Researcher: The target is a bacterial DUF2267 domain-containing protein.

Target sequence: MSAQDLEVLDHTLQLTHEWINELRDRLDWSSSRETLRLLRVVLAEVRDRIPHTEIAQLSAQMPLLVRGMFFEGWQPAKTPTGDRDAAHFEDAVNARLGRVDDYRGREDIAAVFATLANRISDGELRQVRHALPRSIRAFWPAETVWDD

Starting minibinder sequence: SSRERVEKVLRFIYEFTIDVDSEDIEELVSEEEFEELVDKLEEAVESGSLAKLVEIFSALRNK

The two are predicted to dock like this:
């Protein structure tokens, strides 16, 4: 492997830990593994509800390891889903997440959106928010609500 | 070594994708299977192939 390839590995590991640590702090959870599981599950449900071009653009701002998780299990022919209901979004997260003792529901999903809002560019954040069903926009932090 | 750093990343993927401790990985995969995954991860990074990286996550999740 080249020196550049090794830097890619070191960098993605460092960035992935930064995303996990920020989210874990927002959640006030003790488990980094459960934290990443929540991140992975919420991102997968967002992925399944936005157009393929937005999936590609959003993924380009993720650490390489998070990007790999983001595309794992994706079925391009079946997405985006036509499901625009916020309660169905939360139910899908709950179903994929399984049992996590510290999980409270909507508050924790909102923490994932807050982490995403802090980690991607403002331009991409605006595009993703606009591409999502309007009902799901309520999960975004108040400081990122800049259109109606 | 470069291989040791690839192994470090693969252990991270394993621990965080399928929720097992690093010391327990050898109970779930043979040495040969682990080395094959190390080779695949190295190839994915060298080629810049996201698809190859995604295959690694899928393989680990199926354990």
């Amino acid at each position: 492997m080249s020196a550049q390839d090794l830097e890619v590995l070191d960098h993605t590991l460092q960035l992935t830990h930064e995303w996990i640590n920020e989210l874990r702090d927002r959640l006030d959870w003790s488990s980094s593994r459960e934290t990443l599981r929540l991140l992975r599950v919420v991102l997968a449900e967002v992925r399944d509800r936005i157009p393929h071009t937005e999936i590609a653009q959003l993924s380009a701002q993720m650490p390489l390891l998070v990007r790999g998780m983001f595309f794992e299990g994706w079925q391009p022919a079946k997405t985006p889903t036509g499901d625009r209901d916020a309660a169905h979004f939360e139910d899908a997260v709950n179903a994929r997440l399984g049992r996590v003792d510290d999980y409270r529901g909507r508050e924790d999903i909102a923490a994932v959106f807050a982490t995403l809002a802090n980690r991607i560019s403002d331009g991409e954040l605006r595009q993703v928010r606009h591409a999502l069903p309007r009902s799901i926009r309520a999960f975004w932090p108040a400081e990122t609500v800049w259109d109606d | 070594s470069s291989r040791e750093r690839v192994e470090k990343v693969l252990r991270f993927i394993y621990e965080f994708t399928i929720d097992v401790d690093s010391e327990d990985i050898e109970e779930l995969v043979s040495e040969e299977e682990f080395e094959e995954l190390v080779d695949k991860l190295e190839e994915a990074v060298e080629s810049g192939s996201l698809a190859k990286l995604v295959e690694i996550f899928s393989a680990l999740r199926n354990k």

Modeller: All the structures and binding effects here are computed predictions rather than measurements.

Researcher: The first trial changes binder Glu26 to Met, Glu35 to Gln and Phe57 to Tyr. Does that do anything to binding?

Modeller: Yes, it greatly weakens predicted binding, and no reliable pose emerges. Neither glutamate has a steady target contact, whereas Phe57 rests against target Gly68, Met69 and Glu72. An added hydroxyl may fit poorly there, though the edits aren't separated. The starting design remains the running best.

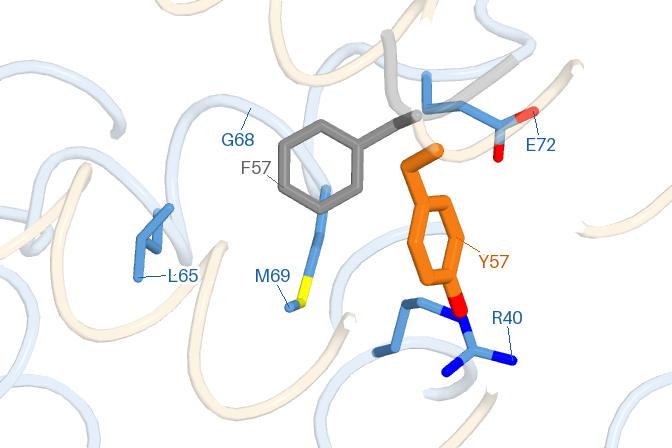
Binder Phe57 to Tyr, with the old side chain gray, the new one orange, and target residues including Gly68, Met69 and Glu72 blue. Throughout, dashed lines are the polar contacts of just the one model drawn; the discussion ignores those that don't recur across predictions.

Researcher: Does a binder with Ile13 to Leu, Phe16 to His and Leu50 to Met retain less affinity than the running best?

Modeller: Yes, far less is predicted. Originally, Ile13 meets target Leu65, Phe16 lies against target Ile20, Ser32, Arg33 and Leu36, and Leu50 meets target Arg67 and Phe71. Reshaping all these hydrophobic side chains together may spoil the fit, but the variant's placement is too uncertain to tell.

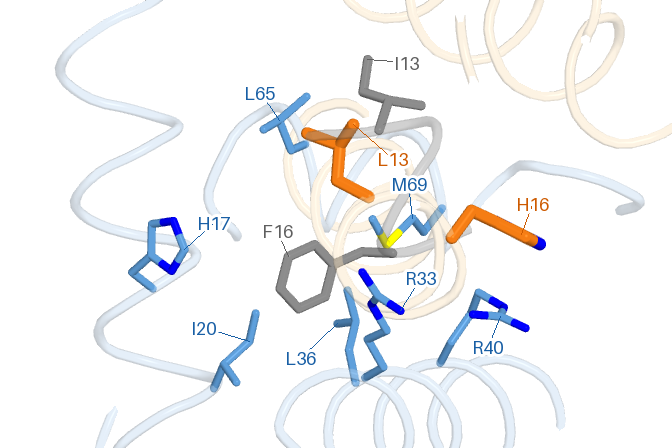
Binder Phe16 to His and Ile13 to Leu, overlaid on the earlier pose near target Ile20, Leu36 and Leu65.

Researcher: With Lys8 to Trp, Glu46 to Tyr and Leu50 to Tyr, would the binder hold on more firmly?

Modeller: No, far less firmly in the prediction, with no dependable pose. Lys8 normally touches target Leu13, Glu46 target Met1, and Leu50 target Arg67 and Phe71. Aromatic rings can bury more surface, but these sites may lack room for them.

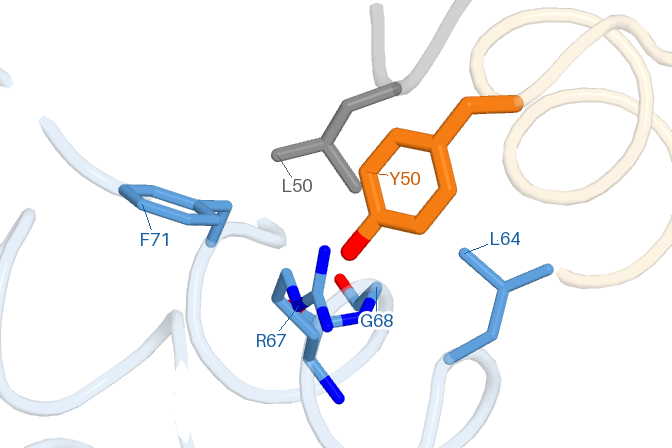
Binder Leu50 to Tyr beside target Leu64, Arg67, Gly68 and Phe71.

Researcher: Is binding better after binder Lys8 to Glu, Glu46 to Val, Leu53 to Phe and Arg61 to Glu, or not?

Modeller: It's predicted to be worse. Val46 keeps target Met1 without putting a negative charge near target Asp5, and Phe53 reaches target Leu65. However, binder Val9 loses that same leucine, and Glu8 only grazes target Leu13. Glu61 trades a salt bridge to target Glu72 for one to target Arg40. With opposite charges flanking position 61, reversal probably just relocates the repulsion.

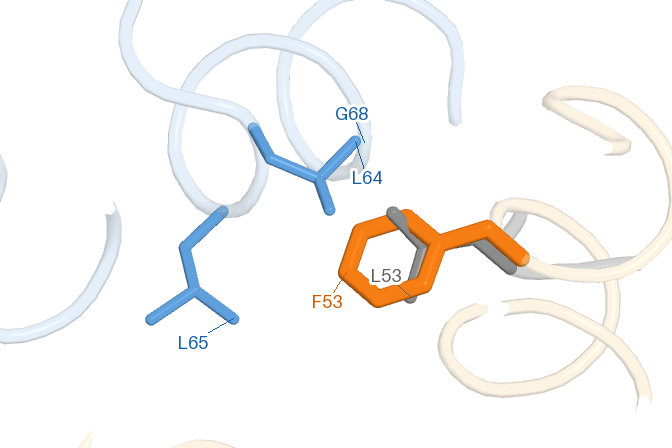
Binder Leu53 to Phe beside target Leu64, Leu65 and Gly68.

Researcher: Do Val20 to Asp, Asp21 to Glu, Val45 to Asp and Glu46 to Ala make the binder less effective?

Modeller: Yes, much less effective by prediction, and its position is unresolved. Binder residues 20 and 21 originally engage target Arg33, while Val45 sits against target Met1, Asp5 and Leu9. Aspartate at 45 would bring charge into a largely oily patch beside another acid, a plausible contributor.

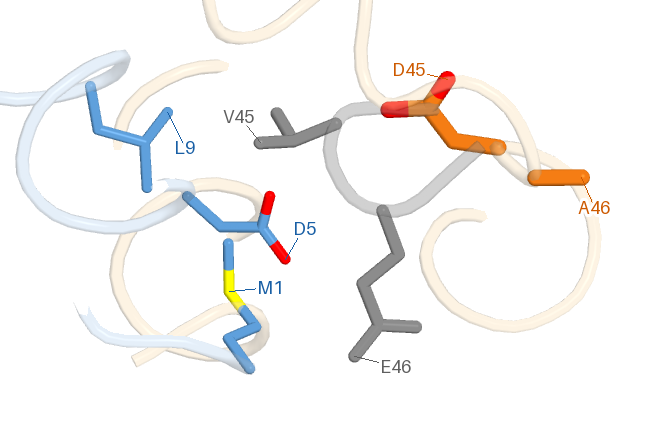
Binder Val45 to Asp and Glu46 to Ala, overlaid on the earlier pose near target Met1, Asp5 and Leu9.

Researcher: Do the binder loop edits Val20 to Ser, Ile25 to Pro and Glu27 to Ser affect binding at all?

Modeller: Yes, they strengthen predicted binding, and all three enter the running best. Target Arg33 loses its hydrogen bond with binder residue 20 and its salt bridge with binder Asp21, but gains a backbone hydrogen bond with binder Ile18. Target Arg40 now pairs with binder Asp19 and touches binder Arg61. Positions 25 and 27 have no steady target contact before or after, so the benefit may come from a reshaped loop.

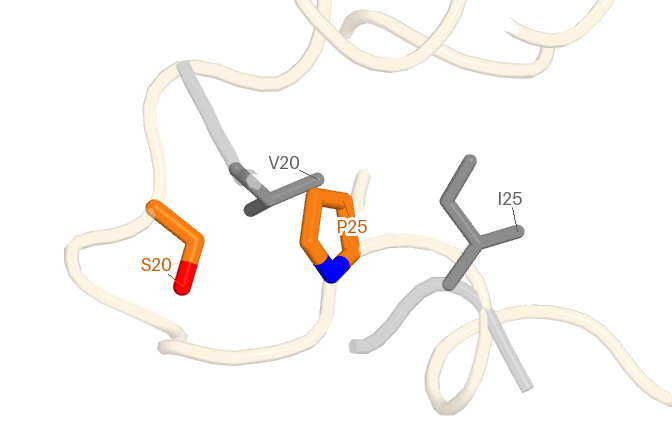
Binder Val20 to Ser and Ile25 to Pro, with the old binder overlaid on the new pose and no target residue close enough to draw.

Researcher: Does adding Phe16 to Tyr, Glu46 to Ala and Leu50 to Asn leave that binder with less affinity?

Modeller: Yes, its computed affinity is lower. Tyr16 gains a backbone hydrogen bond with target Arg40 but loses target Ile20. Asn50 hydrogen-bonds to target Arg67, while Ala46 gives up both packing and a hydrogen bond with target Met1. The new polar contacts apparently don't repay the losses.

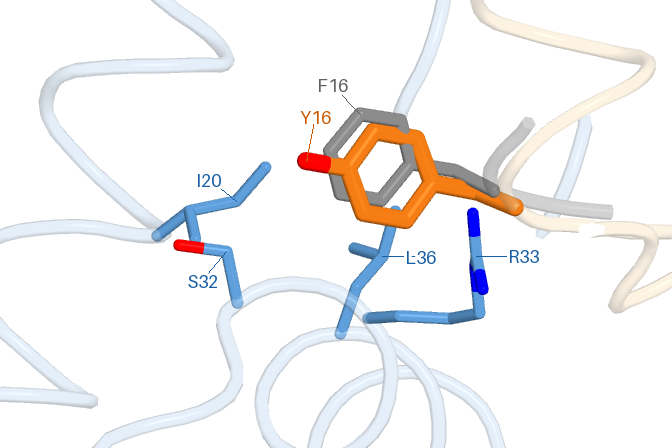
Binder Phe16 to Tyr beside target Ile20, Ser32, Arg33 and Leu36.

Researcher: Would Ser2 to Ile, Glu46 to Ala, Leu50 to Asp and Phe57 to Tyr give the binder a firmer hold?

Modeller: No, the expected hold is far weaker, with no trustworthy pose. Ser2 ordinarily touches target Leu6, and Glu46 target Met1. Asp50 could in principle pair with target Arg67, but would poorly replace leucine against target Phe71. Tyr57 again accompanies a large loss, although never in isolation.

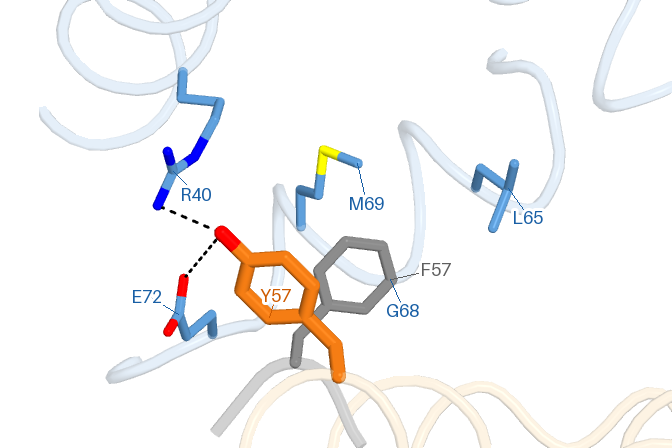
Binder Phe57 to Tyr beside target Leu65, Gly68, Met69 and Glu72.

Researcher: Is binding better after binder Arg5 to Met, Val9 to Ala and Ile18 to Glu?

Modeller: No, it's modelled as much worse, and the new contacts are uncertain. Methionine cannot reproduce Arg5's salt bridge to target Asp10, and alanine would fill less of Val9's space against target Leu9 and Leu65. Ile18's link to target Arg33 is a backbone bond, making that edit harder to interpret.

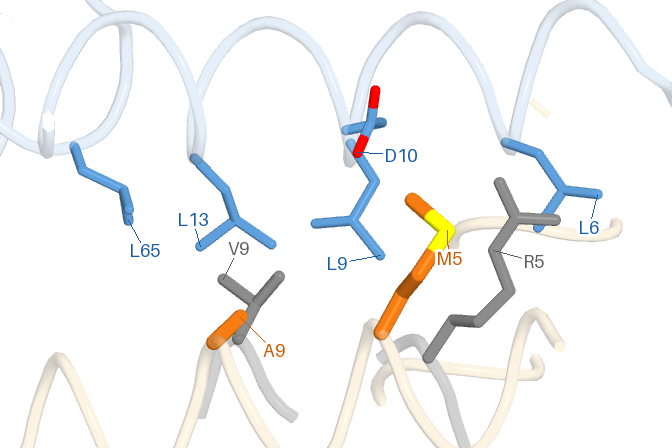
Binder Arg5 to Met and Val9 to Ala near target Leu6, Leu9, Asp10 and Leu65.

Researcher: Do Ser2 to Asn, Phe12 to Glu, Val45 to Phe and Leu50 to Lys render the binder less effective?

Modeller: Yes, predicted binding falls sharply, leaving no clear pose. Binder Phe12 spans target Leu13, Thr16, His17, Ile20 and Leu65. Glutamate would remove that broad ring and be costly to bury, so it is a likely culprit, though the other edits may contribute.

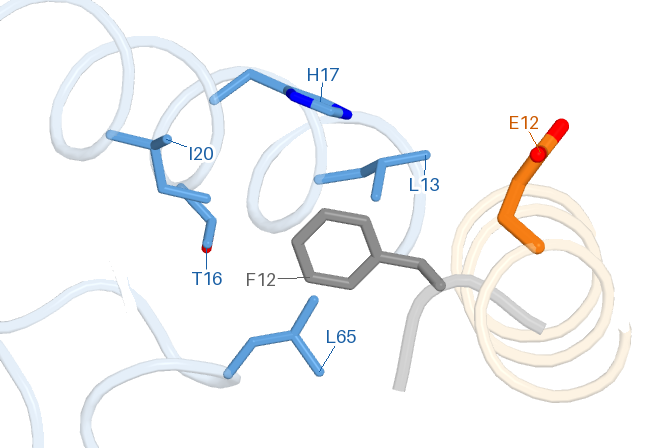
Binder Phe12 to Glu, overlaid on the earlier pose near target Leu13, Thr16, His17, Ile20 and Leu65.

Researcher: Does changing binder Val6 to Met, Lys8 to Leu, Phe16 to Tyr and Leu41 to Trp do anything to binding?

Modeller: Yes, it's predicted to weaken it greatly. Val6 sits against target Met1 and Leu9, Lys8 meets target Leu13, and Leu41 has no steady target partner. Extra bulk at 6, 16 and 41 might crowd the interface or the binder's own helices, but there is no reliable pose to check.

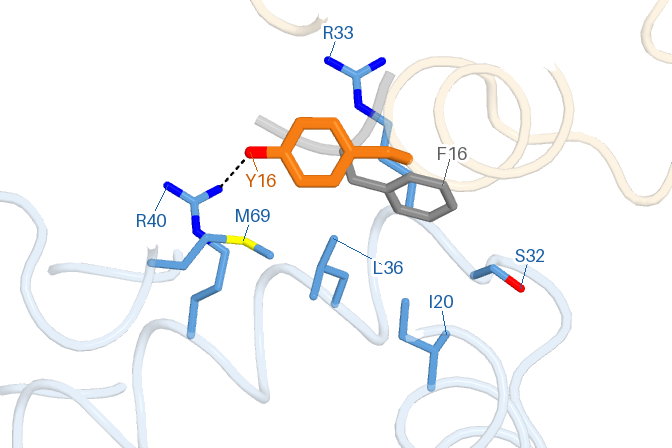
Binder Phe16 to Tyr near target Ile20, Arg33, Leu36 and Arg40.

Researcher: Does the binder retain less affinity with Phe16 to Trp, Val54 to Leu and Ser58 to Thr?

Modeller: Yes, far less by prediction, and its placement is doubtful. Every edit enlarges a side chain. Phe16 already meets target Ile20 and Leu36, and Val54 lies against target Gly68, Phe71 and Glu72, so crowding is plausible. Ser58 only brushes the target.

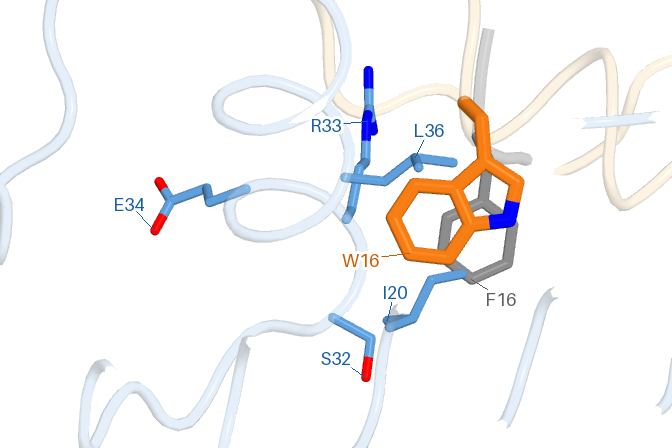
Binder Phe16 to Trp beside target Ile20, Ser32, Arg33 and Leu36.

Researcher: With Phe12 to Gln, Glu15 to Tyr and Arg61 to His, would the binder hold more firmly?

Modeller: No, the computed hold is much weaker, without a credible pose. Histidine is unlikely to preserve Arg61's salt bridge to target Glu72, and Glu15's backbone bond with target Arg33 could be disturbed. Gln12 is uncharged, hinting that losing the ring may matter even without adding charge.

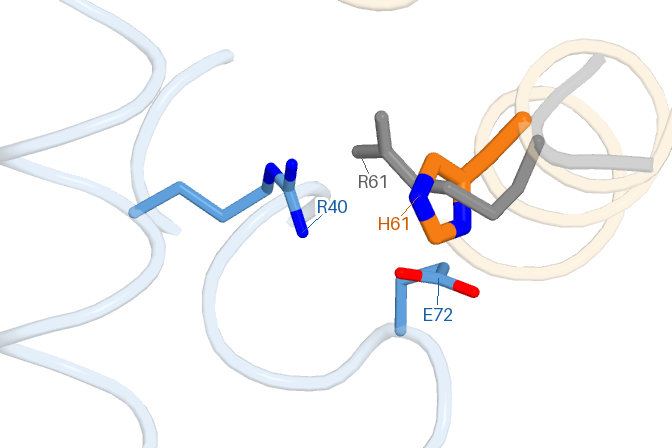
Binder Arg61 to His, overlaid on the earlier pose near target Arg40 and Glu72.

Researcher: Is binding better after binder Tyr14 to Val, Phe16 to Thr, Thr17 to Gln and Ser22 to Val, or not?

Modeller: Far better, the prediction says, and all four join the running best. Thr16 keeps only target Leu36 from phenylalanine's partners, while Gln17 newly reaches target Met69. Binder Val9 gains target Leu13, and binder Leu41 gains target Leu9. Positions 14 and 22 still lack steady target contacts. A smaller residue at 16 may let the helices settle more snugly, but no single edit can take the credit.

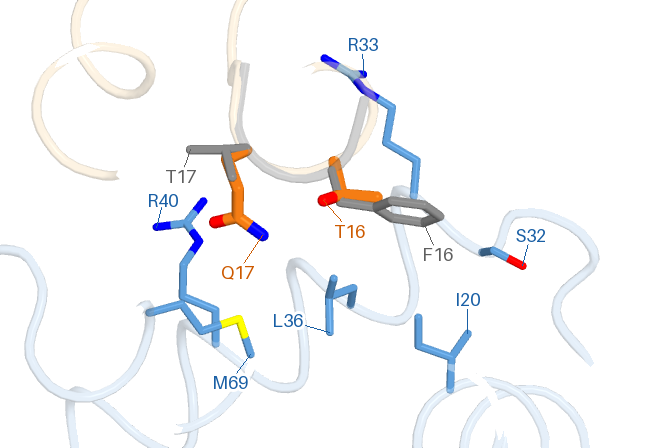
Binder Phe16 to Thr and Thr17 to Gln near target Ile20, Arg33, Leu36 and Met69.

Researcher: Do Arg5 to Ile, Phe12 to Leu and Arg61 to Gln make that binder less effective?

Modeller: Yes, far less effective in the prediction, with no settled pose. Neutral replacements cannot keep Arg5's salt bridges to target Glu7 and Asp10, or Arg61's to target Glu72. Leu12 stays hydrophobic but probably covers less of Phe12's patch, which now includes target Leu36.

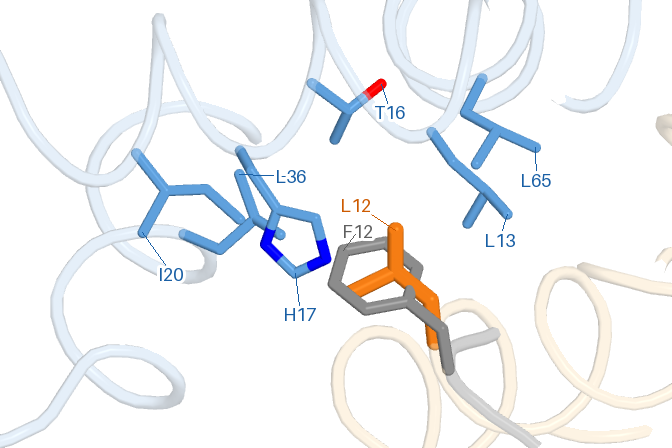
Binder Phe12 to Leu among target Leu13, His17, Ile20, Leu36 and Leu65.

Researcher: Do binder Arg5 to Lys, Ile13 to Leu, Asp19 to Ser and Val45 to Phe change binding at all?

Modeller: Yes, they weaken modelled binding. Lys5 keeps target Asp10 but loses Glu7, and Ser19 forfeits salt bridges to target Arg37 and Arg40. Binder Leu13 still meets target Leu65. Phe45 exchanges target Met1 and Asp5 for Thr12 and Leu64, while binder Val6 and Leu41 lose target Leu9. Both lost charge pairing and disturbed packing could contribute.

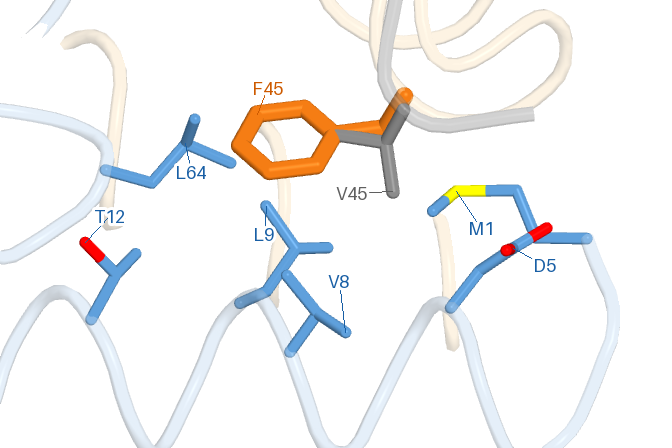
Binder Val45 to Phe near target Met1, Val8, Leu9, Thr12 and Leu64.

Researcher: Does a binder with Arg5 to Lys, Val9 to Arg, Glu42 to Asn and Leu50 to Gly retain less affinity?

Modeller: Yes, predicted affinity is far lower, and the binder shifts. Arg9 abandons valine's contacts with target Leu9 and Leu65 and pairs with target Asp10, which Lys5 now scarcely reaches. Asn42 moves from target Met1 to Asp5, and Gly50 loses target Arg67 and Phe71. Losing hydrophobic anchors at 9 and 50 may permit the slide.

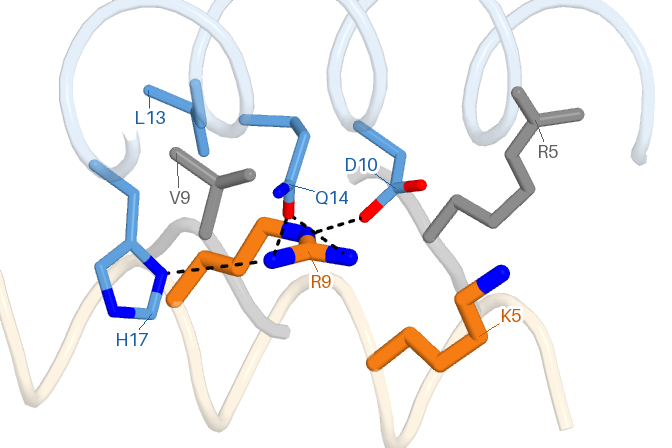
Binder Val9 to Arg and Arg5 to Lys near target Asp10, Leu13 and Gln14, with the old binder overlaid on the new pose.

Researcher: Would the binder hold more firmly with Glu15 to Ser, Leu41 to Arg, Leu50 to Val and Arg61 to His?

Modeller: No, a much looser hold is expected, and the arrangement is uncertain. Arg41 would put charge where leucine meets target Leu9, and the shorter Val50 might not reach target Phe71. His61 again risks the salt bridge to target Glu72.

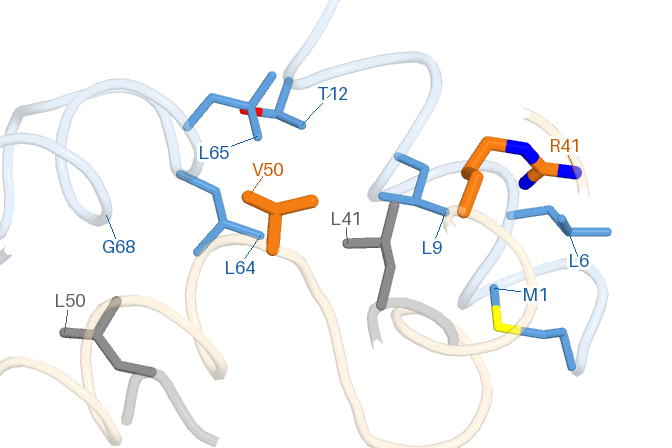
Binder Leu50 to Val and Leu41 to Arg, overlaid on the earlier pose near target Leu9, Leu64 and Leu65.

Researcher: Is binding better after binder Val9 to Met, Leu41 to Asn, Val54 to His and Arg61 to Trp?

Modeller: No, it's predicted to be far worse, with no convincing pose. Val9 nestles among target leucines and Val54 against target Gly68, where larger residues may not fit. Asn41 would be polar beside target Leu9, and Trp61 cannot form a salt bridge.

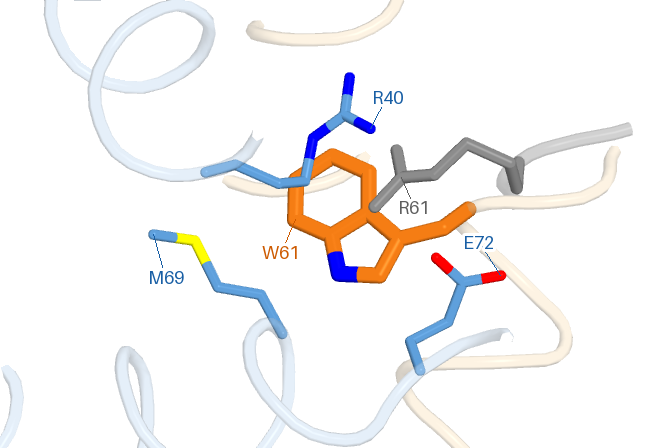
Binder Arg61 to Trp, overlaid on the earlier pose near target Arg40, Met69 and Glu72.

Researcher: Which design is best overall?

Modeller: The binder carrying Tyr14 to Val, Phe16 to Thr, Thr17 to Gln, Val20 to Ser, Ser22 to Val, Ile25 to Pro and Glu27 to Ser. Its predicted binding is far better than the starting design's, and its interface is confidently modelled.

Final sequence: SSRERVEKVLRFIVETQIDSDVEDPESLVSEEEFEELVDKLEEAVESGSLAKLVEIFSALRNK

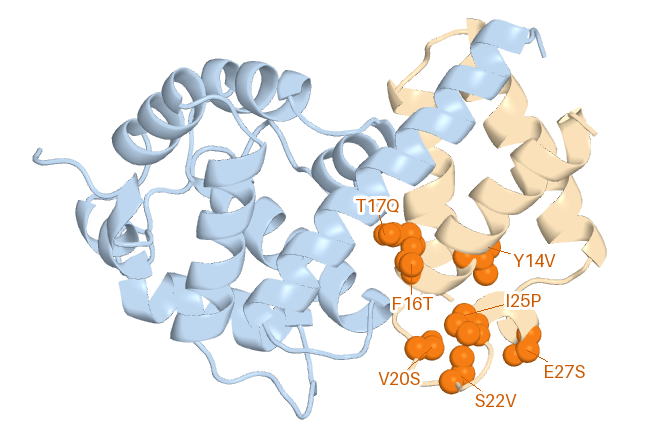
The whole final complex, with the target pale blue, the binder pale orange and side chains that differ from the start as orange spheres.

Researcher: What does this target want from a binder?

Modeller: The predictions favor a closely fitted hydrophobic face. On the binder's first helix, Phe12, Val9 and Ile13 cover the patch around target Leu13 and Leu65. Binder Val6, Leu41 and Val45 gather around target Leu9. On the third helix, binder Leu50, Leu53, Val54 and Phe57 cover the stretch from target Leu64 to Glu72. Small Thr16 with Gln17 is favored as part of a group of binder edits.

Around that face, they favor complementary charges: binder Arg5 with target Glu7 and Asp10, binder Asp19 with target Arg37 and Arg40, and binder Arg61 with target Glu72. Binder residues 15, 18 and 20 engage target Arg33 through backbone hydrogen bonds, so loop shape probably matters too.

They disfavor binders that replace Phe12, put charge on the hydrophobic face, give up those salt bridges or add bulk at 16, 45, 54 or 57. Since every trial combines edits, each preference remains an inference.